# Designing a minibinder against a Bacteroidota stress responsive protein

How does a small helical protein hold on to a surface that is partly oily and partly charged? The site on this Bacteroidota stress responsive protein combines hydrophobic side chains from strands and helices with lysine, arginine and aspartate. A binder must cover the former without stranding the latter away from water or an opposite charge.

Target sequence: MIRHIVMFKLKQEYSAEEKAKYAAEIKEKLVMLPAKIPVIKKYEVGLDVLQTDRSYDIVLIAEFEDIKALDKYTVHPDHQEAVVLIRKHRNEIAVLDYKF

Starting binder, 85 residues: MDDDDDDDDDLDLSDLEEELLDLFIDLAEFSGINISRIINAYLEQNGIDGRVDSDDEEDIRRVIREIARIRAARIRAERRRRKGQ

Predicted complex (target, then binder):
């Protein structure tokens, strides 16, 4: 199994209200993917609640059977649409993938 | 009534190449996955023969041009079906 974890920060110039709006929009888009992308085994999207200088704004935690399944997810058309939306609003991104 | 001239009005292979490159860069940045591996996964997903064997920019660009040609051909075929040919 592969656990895929992505965290990203929204643009620094966004107000707290704008960050909340765009984070909710992004979460809504992402949580629809498991119904469309069969290789997704588990899928969770979280919004940060502490909002410190060290905090990211959004976390995605997903599980895949293997690296081939992760690749299929990565290039899936519905995932591509989510990435385009996220690119509009993100400033920084961090990624971690590990076997378990 | 098998005129294909309409298929070429808005298809520019260099535009399709840049769109594909931008897509692969976006997916690589979001996923952290190597761009050549993303391209190879895309080839498999779309039933396209070929492979990027290195991270060399010329090799990547060569494969993207091939994808662009195939995508343009599929768009032209789709437009022909919609015209009832």
């Amino acid at each position: 199994m592969i656990r895929h974890i992505v965290m990203f920060k929204l643009k620094q110039e966004y107000s707290a209200e704008e960050k909340a709006k765009y984070a909710a929009e992004i979460k809504e888009k992402l949580v629809m993917l498991p119904a469309k992308i069969p290789v997704i085994k588990k899928y969770e999207v979280g919004l940060d609640v502490l909002q410190t200088d060290r905090s990211y704004d959004i976390v995605l935690i997903a599980e895949f059977e293997d690296i081939k399944a992760l690749d299929k997810y990565t290039v899936h058309p519905d995932h591509q649409e989510a990435v385009v939306l996220i690119r509009k609003h993100r400033n920084e991104i961090a990624v971690l993938d590990y076997k378990f | 009534m098998d005129d294909d001239d309409d298929d070429d009005d808005d298809l520019d292979l260099s535009d399709l190449e840049e769109e594909l490159l931008d897509l692969f860069i976006d997916l690589a940045e979001f996923s952290g996955i190597n761009i050549s591996r993303i391209i190879n996964a895309y080839l498999e997903q779309n039933g396209i023969d070929g492979r990027v064997d290195s991270d060399d920019e010329e090799d990547i660009r060569r494969v993207i041009r091939e994808i662009a040609r195939i995508r343009a051909a599929r768009i032209r075929a789709e437009r022909r079906r919609r015209k009832g040919q």

All structures and effects here are computed by a model, and none is measured. Mutations are always in the binder, and each variant is compared with the parent, the best design up to that point.

At the start, the binder's second helix sets F30 among the target's V6, F8, V83, I86 and I93, with L23 and L27 nearby. Its third helix lies along target residues K68 to V75.

## The two contact helices

What happens with A41G and Y42L in the third helix? Predicted affinity falls sharply. In the parent, A41 rests against the target's D71 and V75, and Y42 grazes V75 and Q80, but the model cannot place the variant reliably. Glycine removes a methyl group and makes a helix floppier, while leucine gives up a ring. Either could be responsible.

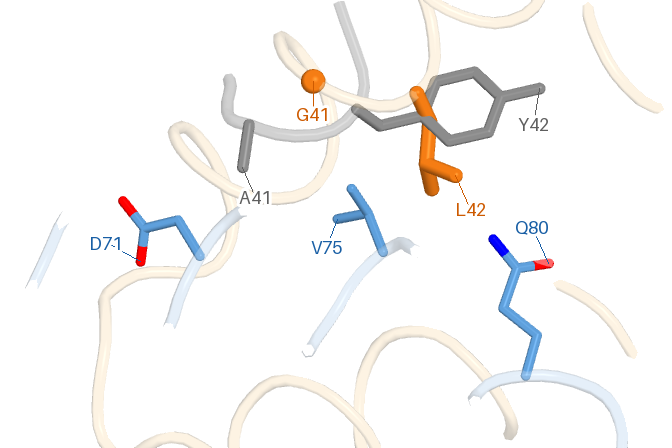
Y42L and A41G near the target's D71, V75 and Q80, with old side chains in gray, new ones in orange and target residues in blue. Dashes in these pictures mark polar contacts in a single prediction; some don't hold up in repeat predictions, and the text doesn't count them.

How about D22E in the second helix and G84A in the fourth? Predicted binding is essentially unchanged. Neither position keeps up a contact with the target before or after, so these mild substitutions have little to act on. The starting design remains the parent.

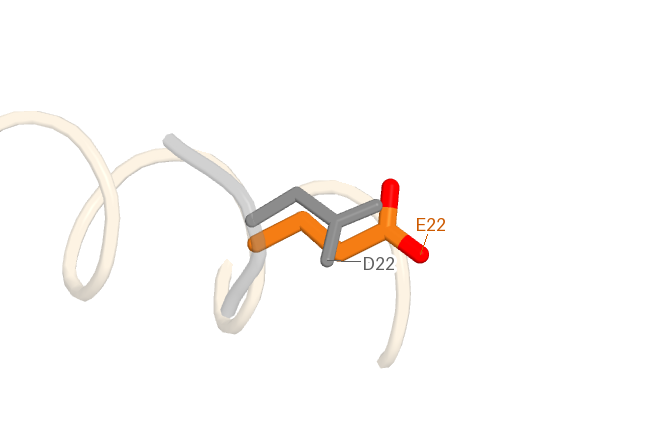
D22E, with no target residue close enough to draw.

What do E29W in the second helix and I33L in the following loop do? This variant comes out ahead in the prediction. E29 formed a salt bridge with the target's R90, whereas W29 lies against I86, R90 and I93. A broad indole ring can cover both hydrophobic side chains and the carbon stem of an arginine. Meanwhile, I33 leaned on the target's L70 and T74, but L33 only brushes D71 and T74. The ring is the likelier source of the gain, though it is not tested alone. Both mutations are carried forward.

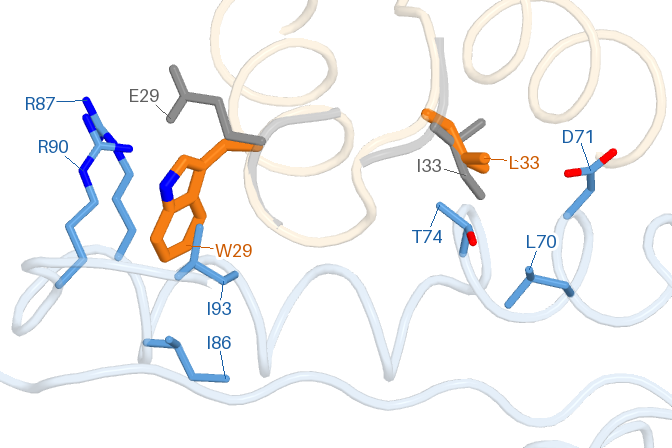
E29W and I33L with the target's L70, D71, T74, I86, R90 and I93.

Now suppose W29E is combined with R37D and A41Y in the third helix? The predicted effect is strongly negative, and no dependable complex emerges. Besides losing the ring at 29, the binder replaces R37, the salt-bridge partner of the target's D71, with a charge that should repel it. Tyrosine may also be too large where A41 met D71 and V75. Their separate costs are unknown.

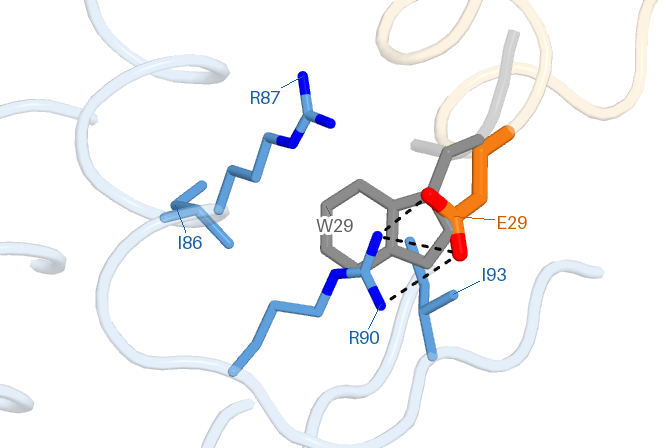
W29E beside the target's I86, R87, R90 and I93.

## The edges of the interface and beyond

What follows from Y42F and Q45Y, both in the third helix? Predicted affinity rises. Position 42 stays against the target's V75 without its hydroxyl. Q45 also met V75, but Y45 extends across V75, H76 and P77 and hydrogen-bonds to H76. Aromatic rings sit well against proline, so this wider coverage plausibly helps, although F42 may contribute. This variant becomes the parent.

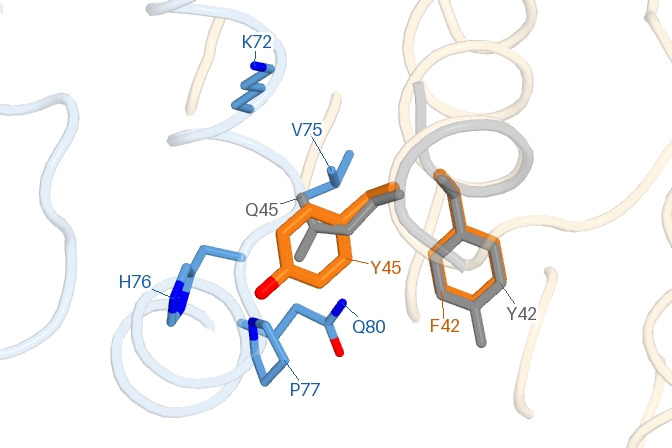
Q45Y and Y42F near the target's V75, H76, P77 and Q80.

How does the new parent respond to W29E with I35T in the third helix? Predicted binding is reduced. E29 restores the salt bridge to the target's R90 but gives up the ring's coverage of I86 and I93, and the binder's I38 settles onto target T74. Position 35 has no lasting target contact in either form. The lost ring is a possible cause, as is an effect of threonine on the binder's own fold.

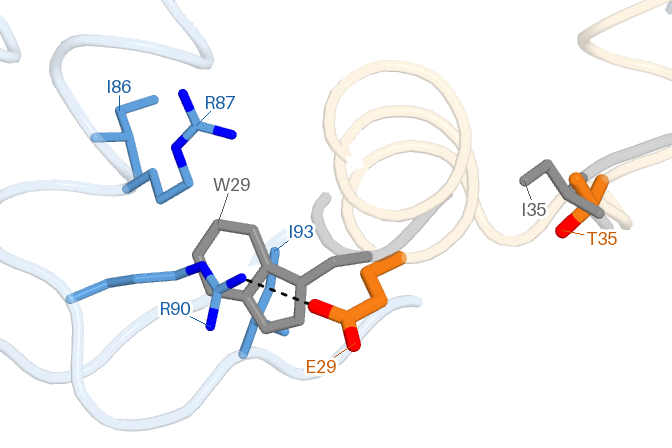
W29E and I35T, shown with the target's I86, R87, R90 and I93.

And D9E in the first helix, paired with G84A? The prediction hardly moves. Both positions stay clear of sustained contact with the target, and glutamate preserves the charge of aspartate. Neither mutation is kept.

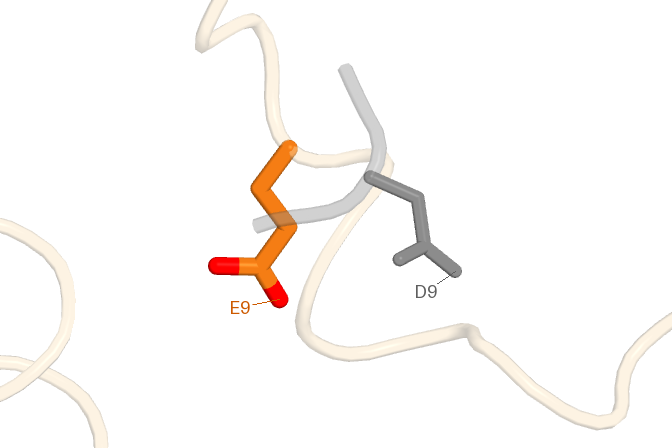
D9E, with the old binder laid onto the new pose and no target residue near enough to show.

What about D3F near the N-terminus, I38V in the third helix and A72K in the fourth? Predicted binding is improved. The binder's positions 3 and 72 do not engage the target, and V38 skims the target's T74 and V75 just as I38 did. The binder's L33 now sits more firmly on T74. A smaller side chain at 38 might let it settle, or the binder's less negative charge might help, but the contacts do not clearly explain the gain. All three mutations pass into the parent.

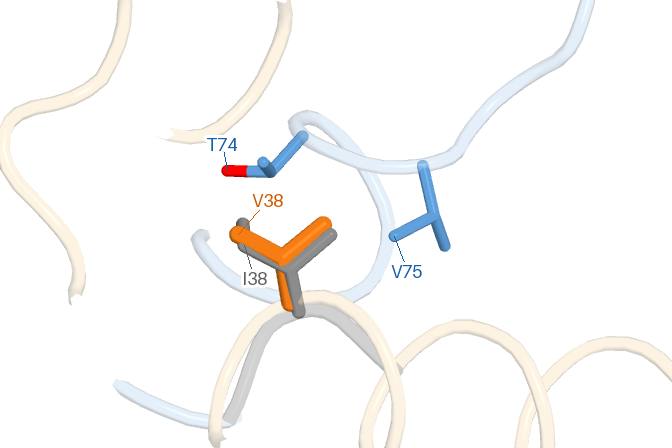
I38V next to the target's T74 and V75.

Does D22Q together with I35T make a difference? Predicted affinity stays about level. Q22 picks up a glancing contact with the target's R87, and position 35 still has no regular partner. Since I35T is tolerated here, W29E looks more suspect in their earlier pairing, although the parent has changed since then. Neither mutation is adopted.

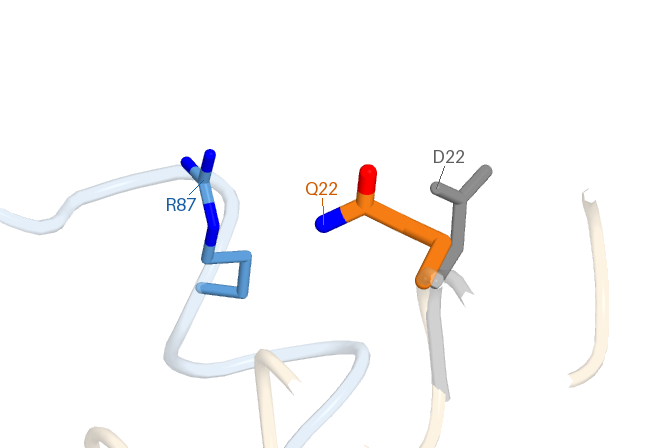
D22Q near the target's R87.

## The hydrophobic patch and its neighbors

Where do L23N in the second helix and F42E in the third lead? The variant comes out behind in the prediction. L23 lay against the target's Q80, whereas N23 only grazes R87. E42 trades the ring's contact with target V75 for a hydrogen bond to Q80, and the binder's W29 slips off target I86. An exposed hydrogen bond competes with water, so it probably cannot repay the lost nonpolar contacts.

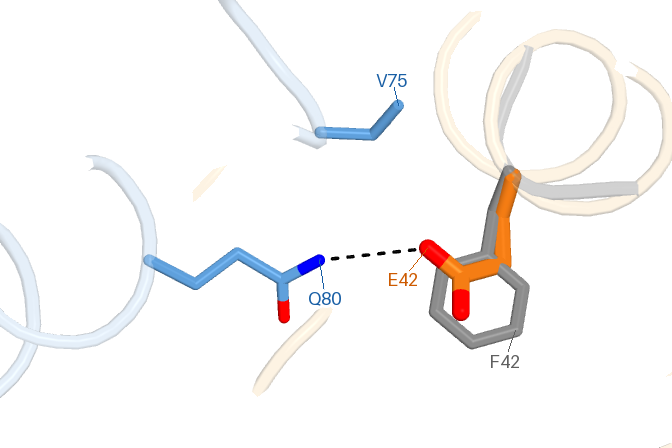
F42E with the target's V75 and Q80.

What is the result of D26M and L27R in the second helix, together with A41G? Predicted affinity drops steeply, and the binder's placement becomes uncertain. Methionine cannot reproduce D26's salt bridge to the target's R87. Arginine brings a charge to where L27 nestled against Q80 and V83, and glycine again strips the side chain that met D71 and V75. Any of these could do the damage.

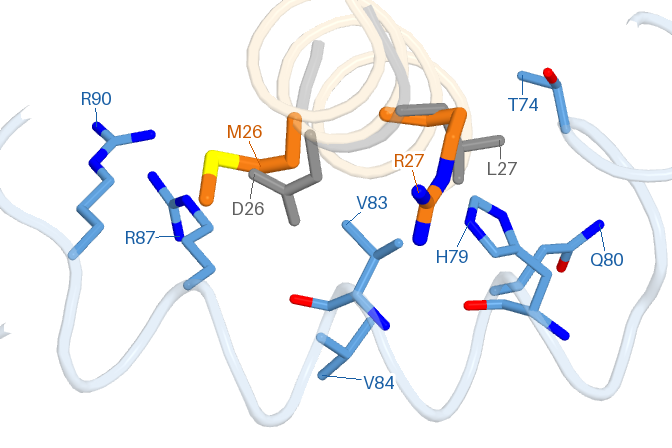
L27R and D26M, with the variant laid onto the earlier design's pose, near the target's T74, H79, Q80, V83 and R87.

How do S31K, in the second helix, and R37N fare? Predicted binding is greatly reduced, with no trustworthy arrangement of the two chains. S31 sat lightly against the target's H4, T74, V95 and D97. Lysine might seem a partner for D97, but there may be no room for it. Asparagine at 37 also removes the salt bridge to target D71, so crowding and charge loss cannot be told apart.

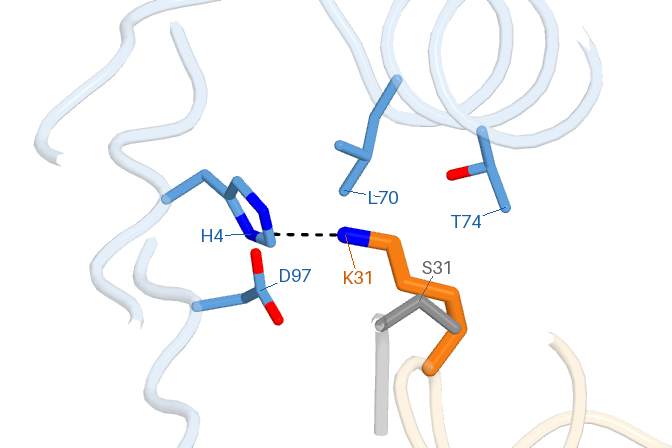
S31K among the target's H4, L70, T74 and D97.

What if the second helix takes L27N and W29Y? The variant falls far behind in the prediction. N27 makes only faint contacts around the target's T74, V75, H79, Q80 and V83, where leucine fitted closely against the last two. Y29 keeps target R90 and I93 but loses I86 and R87, while the binder's F30 gains target H79. A polar amide in a sheltered spot and a smaller ring could both weaken the hydrophobic fit.

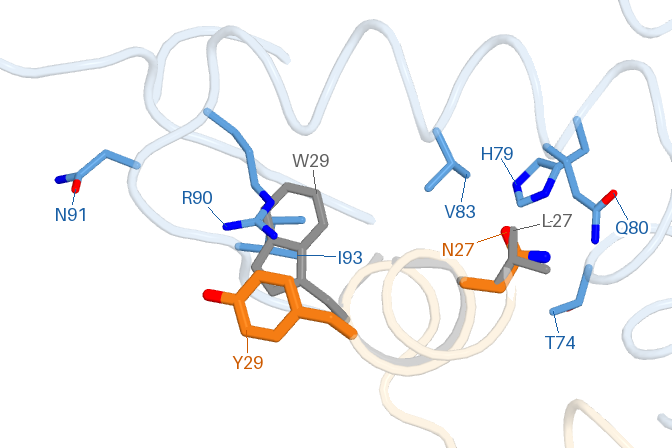
W29Y and L27N near the target's H79, Q80, V83, R90 and I93.

What comes of L11M, in a loop, and F30M? The predicted effect is negative. Position 11 has no stable target contact either way, which points toward position 30. F30 reached the target's V6, F8, L60, V83, I86 and I93, but M30 retains only F8, V83 and I86, and the binder's L33 loses its hold on target T74. A slim, flexible methionine seems to fill this pocket less well than a rigid ring.

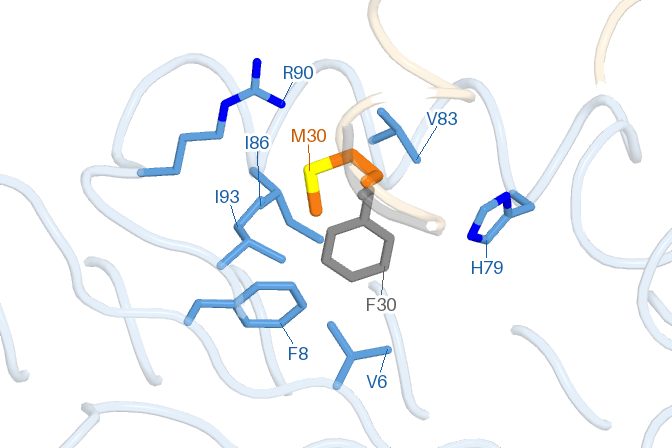
F30M amid the target's V6, F8, V83, I86 and I93.

How does W29E behave alongside D7L in the first helix and D49P in a loop? Predicted binding is about the same, and the parent stays. Positions 7 and 49 make no persistent target contact, and E29 again swaps the ring's contacts for a salt bridge to target R90. The interface also shifts: the binder's D26, S31 and L33 gain the target's V83, T74 and L70 respectively, while F30 loses target V6 and L60. These shifts may compensate, so any advantage of tryptophan appears to depend on the surrounding sequence.

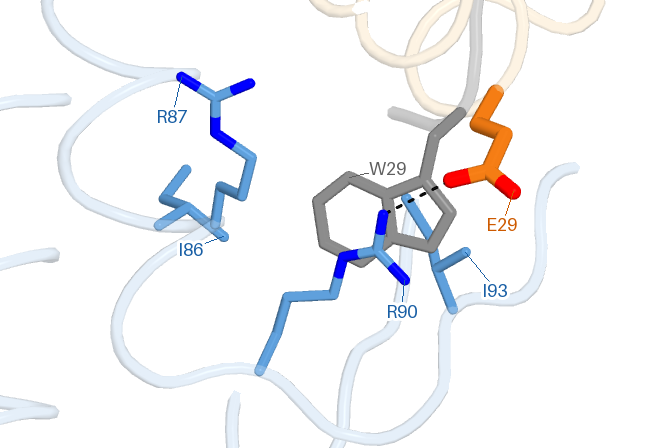
W29E in relation to the target's I86, R87, R90 and I93.

What do L23A and R37V bring? Predicted affinity falls a long way, and the model finds no convincing complex. Alanine is probably too short to replace L23 against the target's Q80, and valine cannot form a salt bridge with D71. Every variant that replaces R37 fares very poorly, though each also carries another interface mutation.

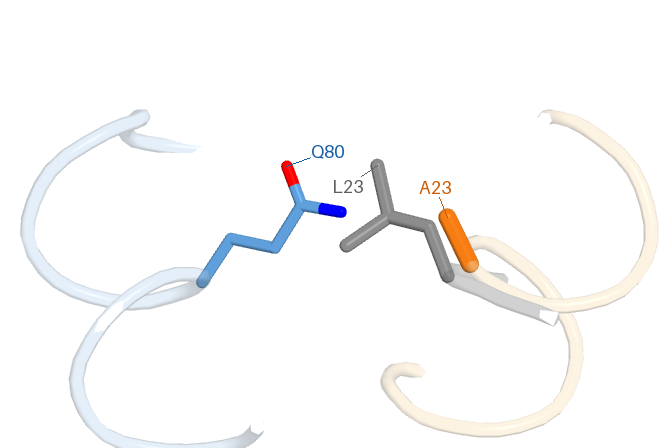
L23A beside the target's Q80.

## The interface as a whole

The best design carries D3F, E29W, I33L, I38V, Y42F, Q45Y and A72K. It comes out far ahead of the start in the prediction, with a confidently modelled interface.

Final sequence: MDFDDDDDDDLDLSDLEEELLDLFIDLAWFSGLNISRVINAFLEYNGIDGRVDSDDEEDIRRVIREIARIRKARIRAERRRRKGQ

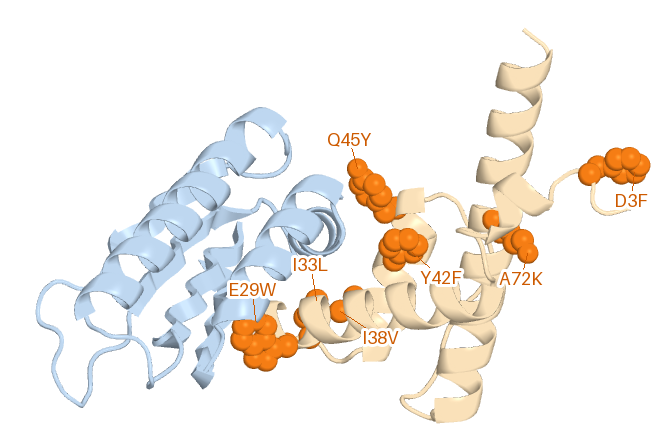
The final complex, with the target in pale blue, the binder in pale orange and side chains that differ from the start as orange spheres.

So what does this target want? The predictions favor a hydrophobic center on the binder's second helix: phenylalanine at 30 for the pocket around target F8 and I86, and leucines at 23 and 27 against target Q80 and V83. Tryptophan at 29 covers target I86, R90 and I93, although glutamate can match it in one setting. On the third helix, they favor a small alanine at 41 and aromatic rings at 42 and 45 around target V75, with Y45 reaching H76 and P77.

Around these contacts, the favored design pairs opposite charges: binder D26 with target R87, R37 with D71, and E44 with K68, though the last pair is untested. Most of the evidence comes from combined mutations, so it supports patterns better than single causes. The predictions argue against removing the arginine at 37, putting polar side chains at 23, 27 or 42, using glycine or a bulky ring at 41, crowding position 31, or giving up the ring at 30.